Tuning a minibinder against a bacterial thioesterase domain

The target is a thioesterase domain-containing protein from Alphaproteobacteria, and the sequence used here may be just one domain of it.

Target sequence: MTTHEELLARLNADLPPSGILLGAEILELDPSGRVRMSFVATPAFCNPNGTVQGGIVAAMLDDAAEMACVADAGKRIFVATIEMKVSFLLPAKAGKLYAEGRVIKRGRMIAFLEADLFDGEGALLARMTSTAAPRAF

The starting design is a helical minibinder of 76 residues: SREEFARLTRNVMDSESEEELRANVRRAADFADENGMTEEVKHLAFAVAARMADLGLPLTPDLDALFDRLDAIEDQ

Co-folded model of the target and the binder:
Amino acid sequence: MTTHEELLARLNADLPPSGILLGAEILELDPSGRVRMSFVATPAFCNPNGTVQGGIVAAMLDDAAEMACVADAGKRIFVATIEMKVSFLLPAKAGKLYAEGRVIKRGRMIAFLEADLFDGEGALLARMTSTAAPRAF
Amino acid sequence: SREEFARLTRNVMDSESEEELRANVRRAADFADENGMTEEVKHLAFAVAARMADLGLPLTPDLDALFDRLDAIEDQ
């Protein structure tokens, strides 16, 4: 079992409360600073027309971006989001959703991140760019 | 002085283009480096990232190199 395979198993065994709420699962954790995740959007996350609230979509994207930082670092670290910009391209529905996160640059003080959210058929639902501070609060 | 660094950081936050942003960041970084301001450069790094977001700027190679420089100053 590789170091990243061990890390993936530990992360999935010890999800933070927010990850549990979102039904998060890490599917792939790549040393190149890329991650693939799934989430379970429940009806509780939806507005009356059955679409997932934009803020919940943003939380899924932010989680994927943070896990990309973990993948790049090869260990559990904290990142504090400074700014994030989300483009909502298609409505997200309740059910299983998939995210891909990636590190563009992980500096000592600033990390530059991206994430995409997909439905189960591979349609791109939303796209995010963000900056975060590793270890900073 | 810290007052001068604060002024230089405000100039970064007022930049209106990538070219102006890079020039203002270089000026503030030069000052921080010359005065051993390793802790204060964190505020500069946050200001640069925030202003890039305001301007819709991507992480270009020149800005990437500037963040590497700020990291080096902080790491002292």
């Amino acid at each position: 079992m590789t170091t990243h395979e061990e890390l993936l198993a530990r992360l999935n065994a010890d999800l933070p409360p927010s990850g549990i709420l979102l039904g998060a699962e890490i599917l792939e954790l790549d040393p190149s600073g890329r991650v693939r995740m799934s989430f379970v959007a429940t009806p509780a996350f939806c507005n009356p027309n059955g679409t997932v609230q934009g803020g919940i979509v943003a939380a899924m994207l932010d989680d994927a971006a943070e896990m990309a930082c973990v993948a790049d670092a090869g260990k559990r670290i904290f990142v504090a989001t400074i700014e994030m910009k989300v483009s909502f391209l298609l409505p997200a529905k309740a059910g299983k959703l998939y995210a891909e996160g990636r590190v563009i640059k992980r500096g000592r003080m600033i990390a530059f991140l991206e994430a995409d959210l997909f439905d189960g058929e591979g349609a791109l639902l939303a796209r995010m760019t963000s900056t975060a501070a590793p270890r900073a609060f | 002085s810290r007052e001068e660094f604060a002024r230089l950081t405000r100039n970064v936050m007022d930049s209106e283009s990538e070219e102006e942003l890079r020039a203002n960041v270089r000026r503030a970084a030069d000052f921080a480096d010359e005065n051993g301001m390793t802790e204060e450069v964190k505020h500069l790094a946050f200001a640069v990232a925030a202003r890039m977001a305001d301007l819709g700027l991507p992480l270009t190679p020149d800005l990437d190199a500037l963040f590497d420089r700020l990291d080096a100053i902080e790491d002292q």

The site spans several target strands and a neighboring loop. The strands present nonpolar I82, I104 and F112 alongside polar E83, K105 and T131, while the loop carries G107, R108, M109 and I110. The binder meets this surface with helix 3, helix 4 and the loop between them. All structures and binding effects described here come from computation, and none has been measured.

Each round makes mutations in the template, the best binder so far, and is judged against it.

Round 1 changes the starting design by A to V at position 49, L to D at position 59 and E to L at position 74. Predicted binding is much weaker. In the template, A49 lies against target I110, loop residue L59 rests on target K105 and F112, and E74 forms a salt bridge with target R108. The variant has no reliable docked structure, so its contacts are unknown. Placing a charge beside an aromatic ring and removing an ion pair are both plausible costs.

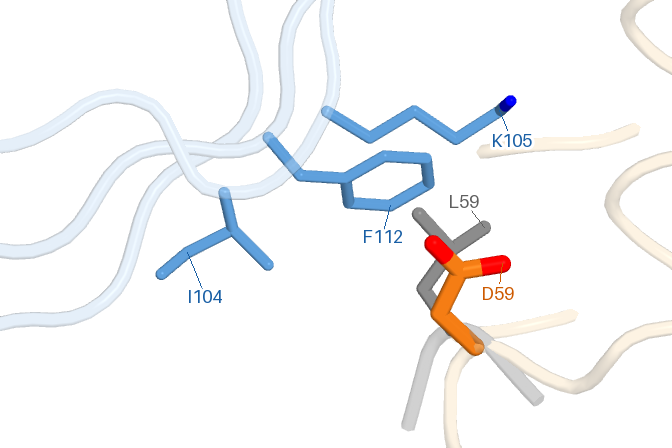
L to D at binder position 59, with the old side chain in gray, the new one in orange and target I104, K105 and F112 in blue. Throughout, dashed lines are the polar contacts of just the one model drawn; the text follows the consensus of the predictions, so the two can differ.

Round 2 tries A to M at position 45 and F to V at position 46, and the design is predicted to bind far worse. Both sit in helix 3, where A45 fits against target M109 and I110, and F46 reaches target I82, I110 and A133. The new complex is too uncertain to inspect, but methionine may crowd a tight spot while valine covers less nonpolar surface.

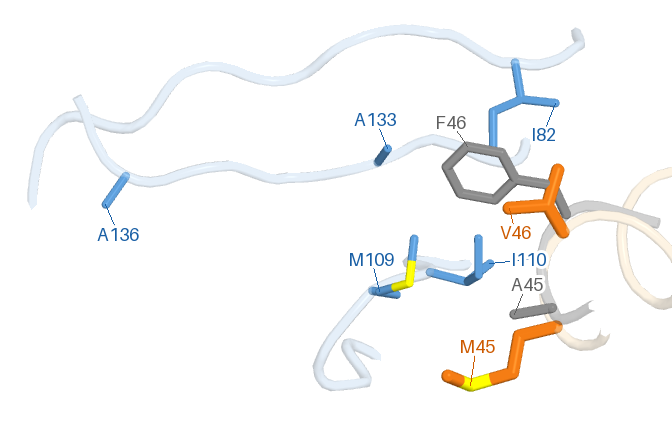
A to M at position 45 and F to V at position 46, with target I82, M109, I110, A133 and A136.

Round 3 pairs A to M at position 45 with L to F at position 59. It comes out far behind in the prediction, with no dependable placement on the target. The recurrence of methionine hints that space beside target M109 and I110 is limited. However, a rigid ring might also fit poorly where L59 meets target K105 and F112.

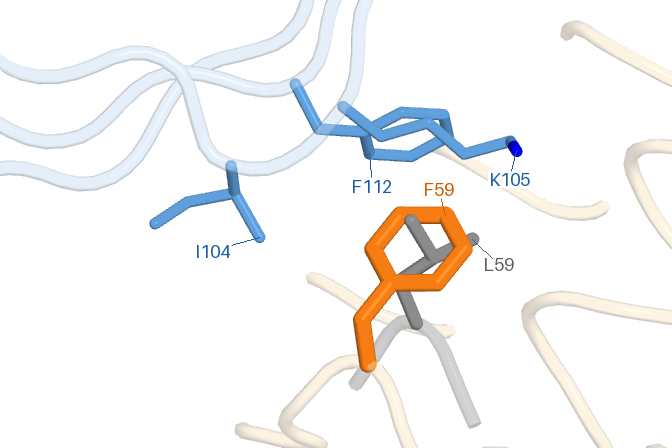
L to F at position 59, near target I104, K105 and F112.

In round 4, K to E at position 42 and D to E at position 68 are together predicted to weaken binding. The template's K42 leans on target M109, and D68 in helix 4 pairs with target K105. Where the glutamates settle is unclear. The first may be a poor neighbor for methionine, and the second, although still acidic, may be too long for the original salt bridge geometry.

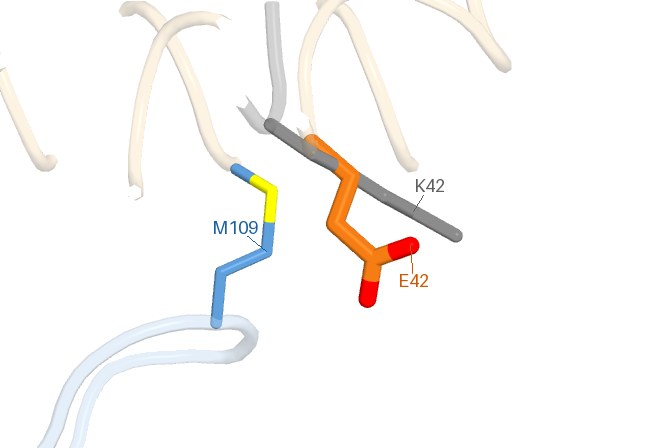
K to E at position 42, beside target M109.

Round 5 alters the end of helix 4 with D to E at position 71, E to L at position 74 and D to W at position 75. Predicted binding is far weaker. In the template, D71 hydrogen bonds to the backbone of target R108 and M109, while E74 and D75 form salt bridges with R108. No trustworthy arrangement emerges for the variant, perhaps because it disturbs this whole polar network at once.

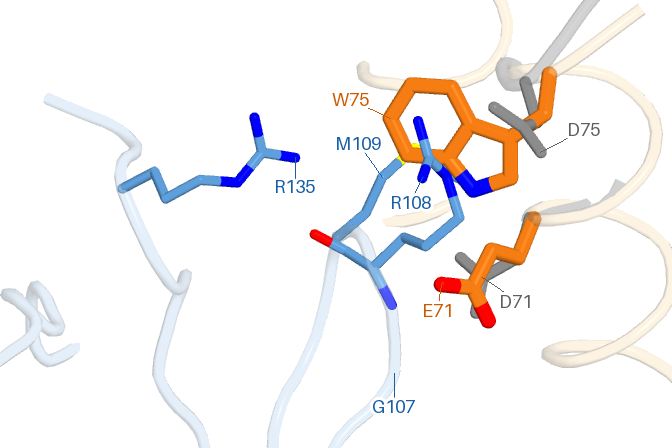
D to E at position 71 and D to W at position 75, overlaid on the earlier design's pose, with target G107, R108, M109 and R135.

Round 6 introduces F to D at position 67 and E to W at position 74. The variant is predicted to bind much worse, and its orientation is unresolved. F67 normally extends from helix 4 onto target I110 and F112. Aspartate would have to shed water there without a good polar partner, a likely penalty, and tryptophan cannot keep the salt bridge to target R108.

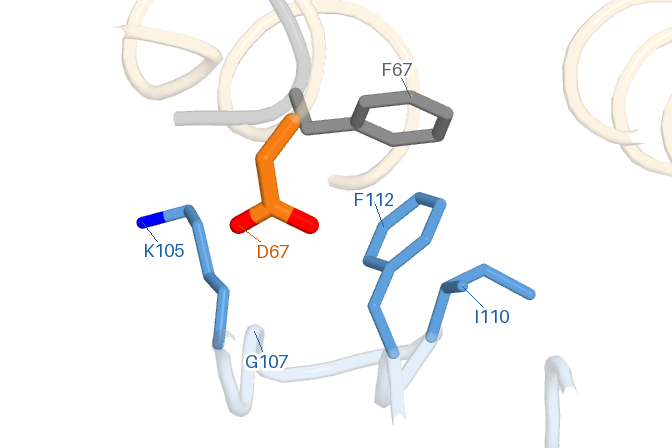
F to D at position 67, among target K105, G107, I110 and F112.

Round 7 combines K to V at position 42, D to S at position 64 and E to N at position 74. Predicted binding is stronger, and this design becomes the template. V42 keeps the contact with target M109, now through a wholly nonpolar side chain. S64 replaces a salt bridge to target K105 with a hydrogen bond, and N74 does the same at target R108 while staying against M109. Neutral groups may cost less to pull out of water, though the gain cannot be assigned to any one mutation.

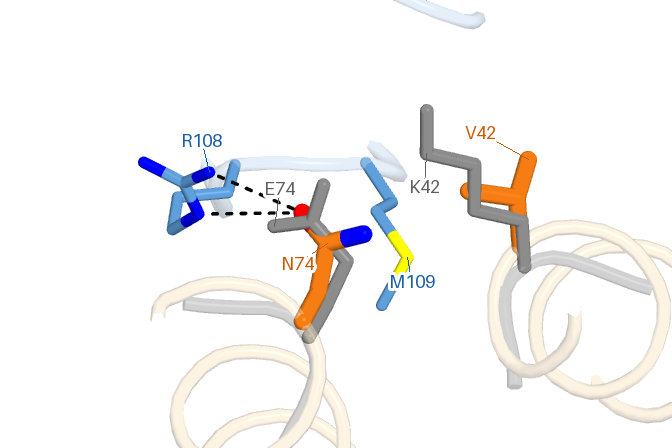
E to N at position 74 and K to V at position 42, with target R108 and M109.

Round 8 makes M to I at position 52 and F to W at position 67, and falls far behind the new template in the prediction. M52 and F67 both contact target F112, with F67 also touching I110. With no credible model of the complex, one can only infer that branched isoleucine or the larger tryptophan ring upsets this nonpolar cluster.

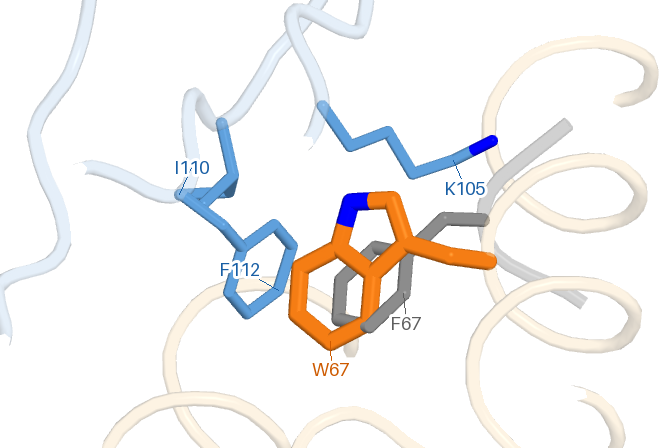
F to W at position 67, near target K105, I110 and F112.

Round 9 brings F to Y at position 67, D to S at position 68 and D to S at position 71. The set is predicted to weaken binding greatly and leaves the binding mode uncertain. Tyrosine adds a hydroxyl near nonpolar target I110 and F112. The serines remove the charge that pairs with target K105 and the carboxylate that holds the target loop's backbone. Any of these could contribute.

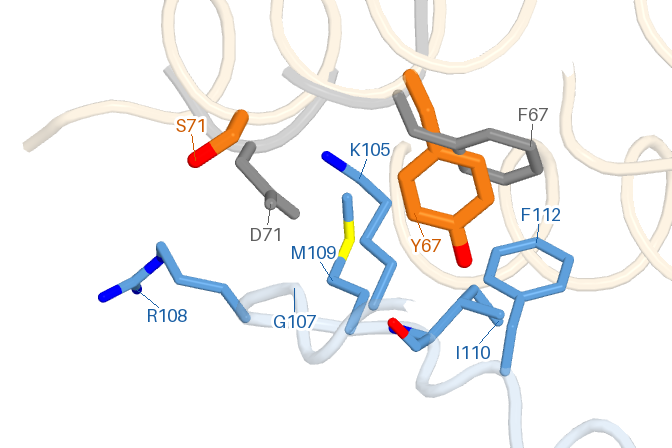
D to S at position 71 and F to Y at position 67, superimposed on the earlier design's pose, with target K105, G107, R108, M109, I110 and F112.

Round 10 tests F to I at position 46 and D to Y at position 75. Predicted binding is essentially unchanged, so the template stays. I46 retains target I82 but loses I110 and A133, while binder A49 picks up target T131. Y75 lies against target R108 without the former salt bridge. Either the lost contacts matter little, or gains offset them.

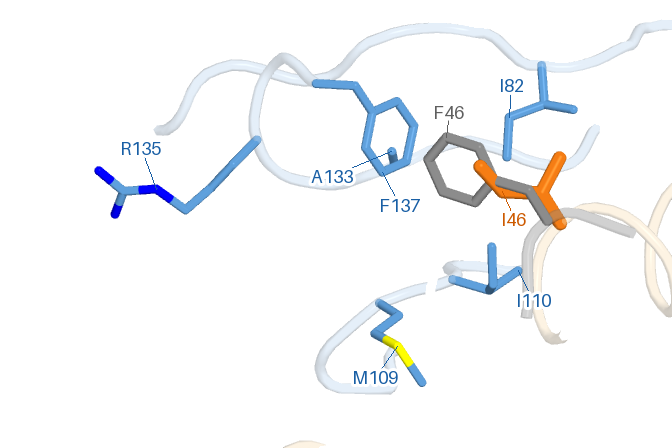
F to I at position 46, with target I82, M109, I110, A133, R135 and F137.

Round 11 applies A to I at position 45, L to R at position 70 and D to P at position 75. This design is predicted to bind far worse and cannot be placed with confidence. Isoleucine adds bulk where A45 meets target M109 and I110, and arginine adds charge where L70 only grazes M109. Proline, which lacks a backbone hydrogen bond donor, may also distort the helix end beside target R108.

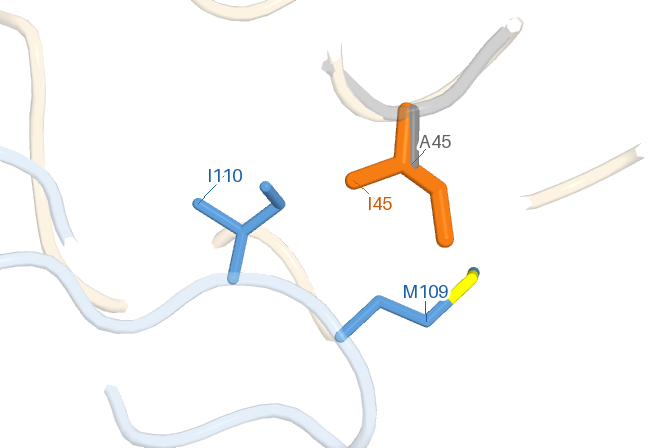
A to I at position 45, laid over the earlier design's pose, with target M109 and I110.

Round 12 joins D to E at position 71 with D to Y at position 75. Predicted binding is weaker. E71 still sits against target G107 and R108 and bonds to the R108 backbone, but the hydrogen bond to M109 disappears, as does binder V41's contact with that residue. Y75 again touches R108 without a salt bridge. Since round 10 tolerates this tyrosine, suspicion falls on glutamate, whose extra methylene may spoil the spacing to the loop.

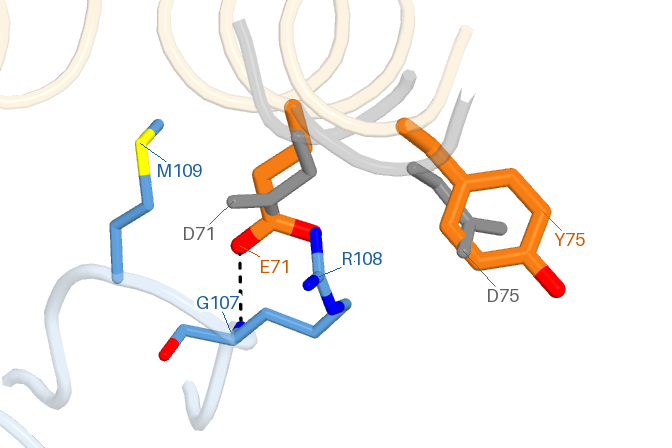
D to E at position 71 and D to Y at position 75, beside target G107, R108 and M109.

In round 13, D to H at position 71 and D to M at position 75 leave the design far behind in the prediction. Both aspartates face target R108 in the template, and the contacts of their replacements cannot be established. A bulky histidine ring is probably a poor substitute for a compact carboxylate accepting hydrogen bonds from the loop backbone.

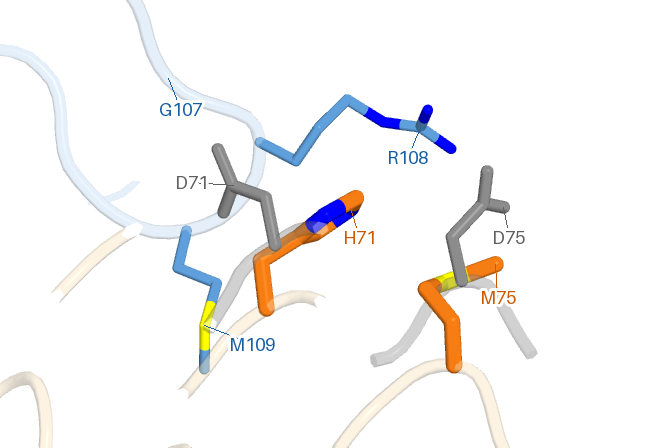
D to H at position 71 and D to M at position 75, beside target G107, R108 and M109.

Round 14 makes V to I at position 41, A to R at position 53 and R to L at position 69. Predicted binding is much weaker, with no well-defined complex. In the template, V41 touches target M109, A53 lies against target E83, and R69 has no lasting partner on the target. Arginine could in principle pair with E83, but it may not fit where alanine does. The other mutations could share the blame.

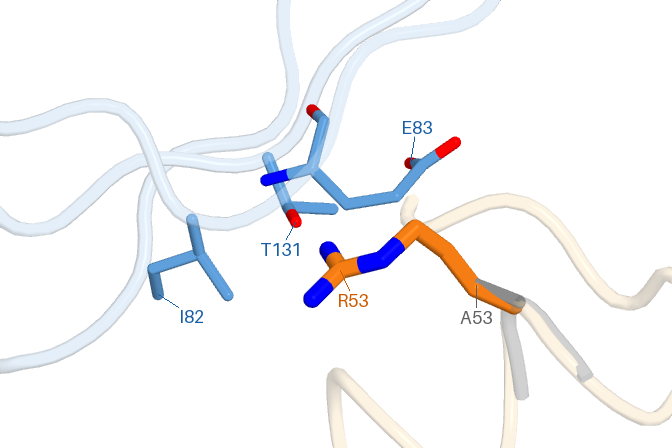
A to R at position 53, overlaid on the earlier design's pose, with target I82, E83 and T131.

Round 15 combines E to A at position 34, F to I at position 46 and F to Q at position 67. These are predicted to weaken binding sharply, and no reliable contacts can be read. E34 in helix 2 does not consistently meet the target, and isoleucine at position 46 is tolerated in round 10. The likeliest cause is therefore polar glutamine replacing the ring that covers target I110 and F112.

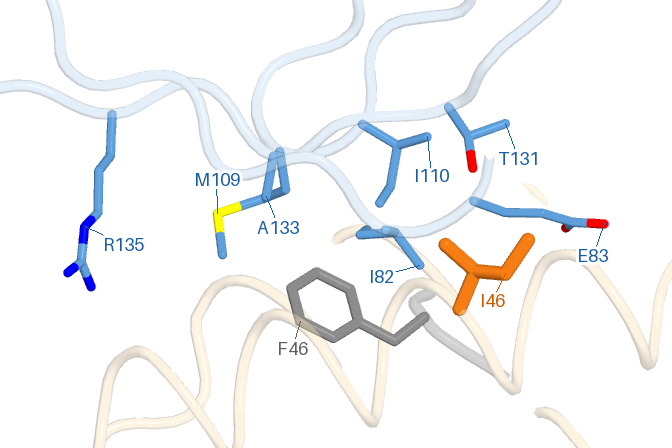
F to I at position 46, with target I82, E83, M109, I110, T131, A133 and R135.

With V to Y at position 41 and D to Y at position 75, the round 16 design is predicted to bind much worse. Its position on the target is uncertain. Tyrosine can be accommodated beside target R108, as round 10 suggests, so the more probable difficulty is a large ring where compact V41 meets target M109.

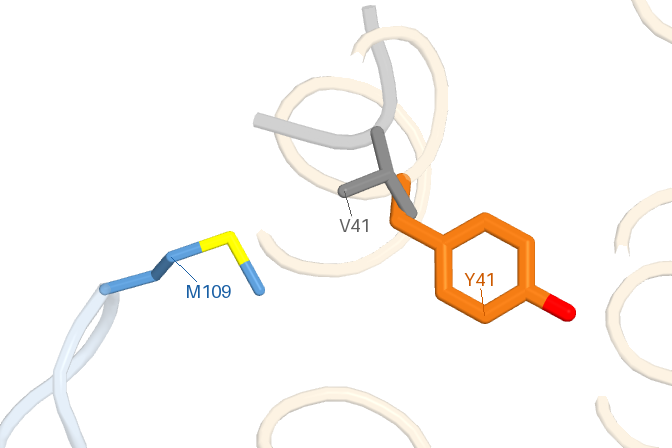
V to Y at position 41, beside target M109.

Round 17 tries A to V at position 49 and D to A at position 75. It comes out ahead in the prediction and becomes the template. Where A49 only brushes target I110, V49 sits firmly against I110 and T131, plausibly filling a small gap. A75 still touches target R108 without the salt bridge, and binder M52 loses its contact with target F112. The same valine appears in round 1, which suggests that its companions there cause that setback, although the templates differ.

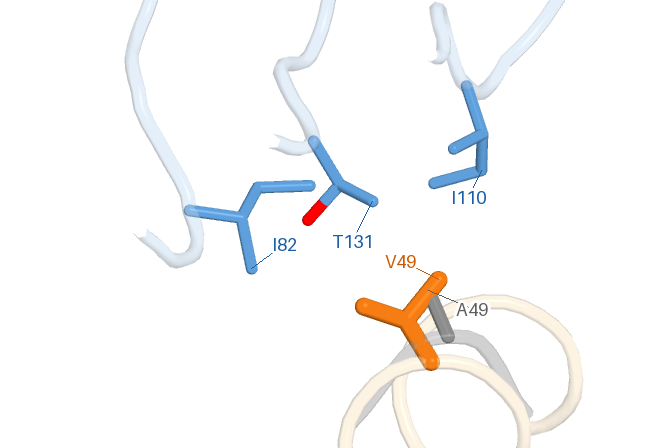
A to V at position 49, near target I82, I110 and T131.

Round 18 introduces F to I at position 46 and A to L at position 50. The pair is predicted to strengthen binding, and both are carried forward. F46's packing against target I82, I110 and A133 gives way to glancing contact between I46 and target I82 and I110. L50 just reaches I82, where alanine has no consistent contact. These light contacts do not explain the gain.

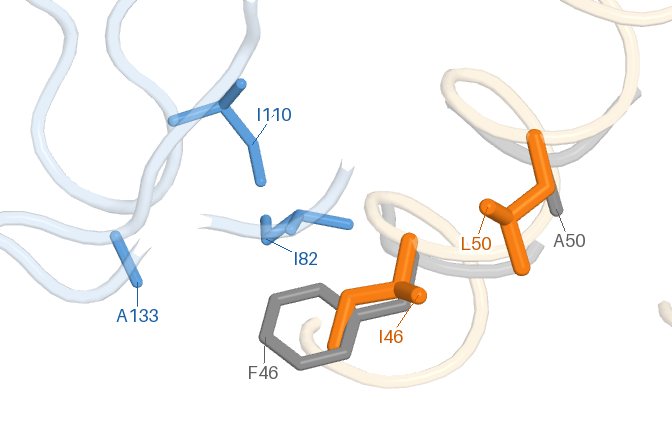
F to I at position 46 and A to L at position 50, with target I82, I110 and A133.

Round 19 makes E to Q at position 4 and V to T at position 48. The design comes out about level in the prediction, and the template is kept. Neither position, in helix 1 and helix 3 respectively, engages the target steadily before or after, which fits the lack of effect.

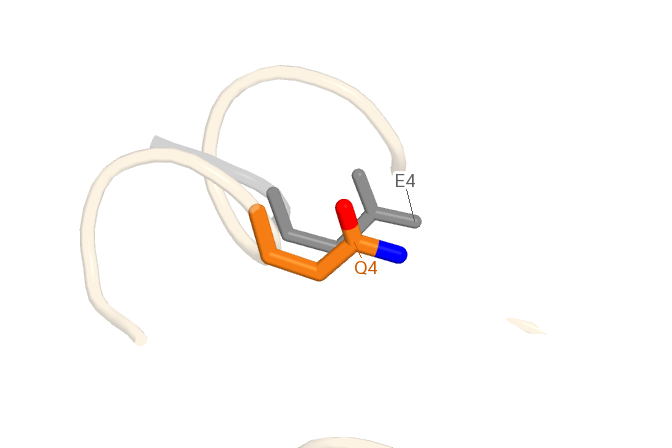
E to Q at position 4, with no target residue near enough to be drawn.

The best design overall comes from round 18 and is predicted to bind far better than the starting design. It carries V42, S64 and N74 from round 7, V49 and A75 from round 17, and I46 and L50 from round 18, and its interface is modelled with confidence.

Final sequence: SREEFARLTRNVMDSESEEELRANVRRAADFADENGMTEEVVHLAIAVVLRMADLGLPLTPDLSALFDRLDAINAQ

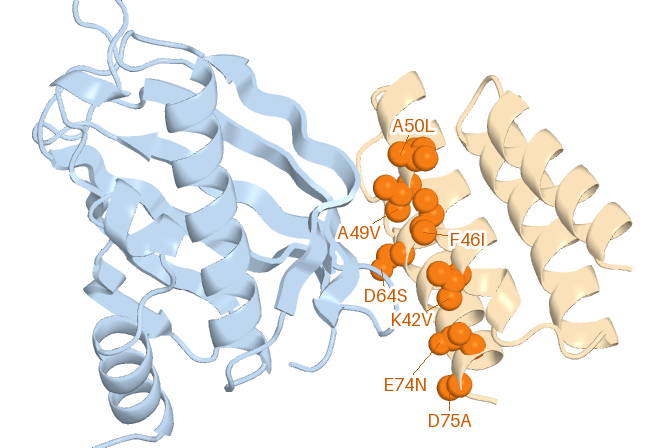
The whole final complex, with the target in pale blue, the binder in pale orange and side chains that differ from the start as orange spheres.

Against this target, the predictions favor a closely fitted nonpolar center. Compact binder residues V41, V42 and A45 meet target M109, and V49 reaches target I110, F112 and T131. Binder F67 covers target I110 and F112, with L59 alongside on K105 and F112. Aliphatic side chains at positions 46 and 50 are favored as a pair, for reasons the contacts leave open.

Around that center, the predictions favor short, well-placed polar groups. Binder D71 holds the backbone of target R108 and M109, and D68 pairs with target K105. Other salt bridges appear dispensable, since neutral hydrogen bonding residues serve at positions 64 and 74, and alanine suffices at position 75.

The predictions disfavor designs that add bulk at binder positions 41, 45 or 53, or that replace L59, F67, D68 or D71, even with similar residues. Because those mutations always arrive with others, each warning is an inference, best supported at positions 45, 67 and 71, where several different combinations all give weaker predicted binding.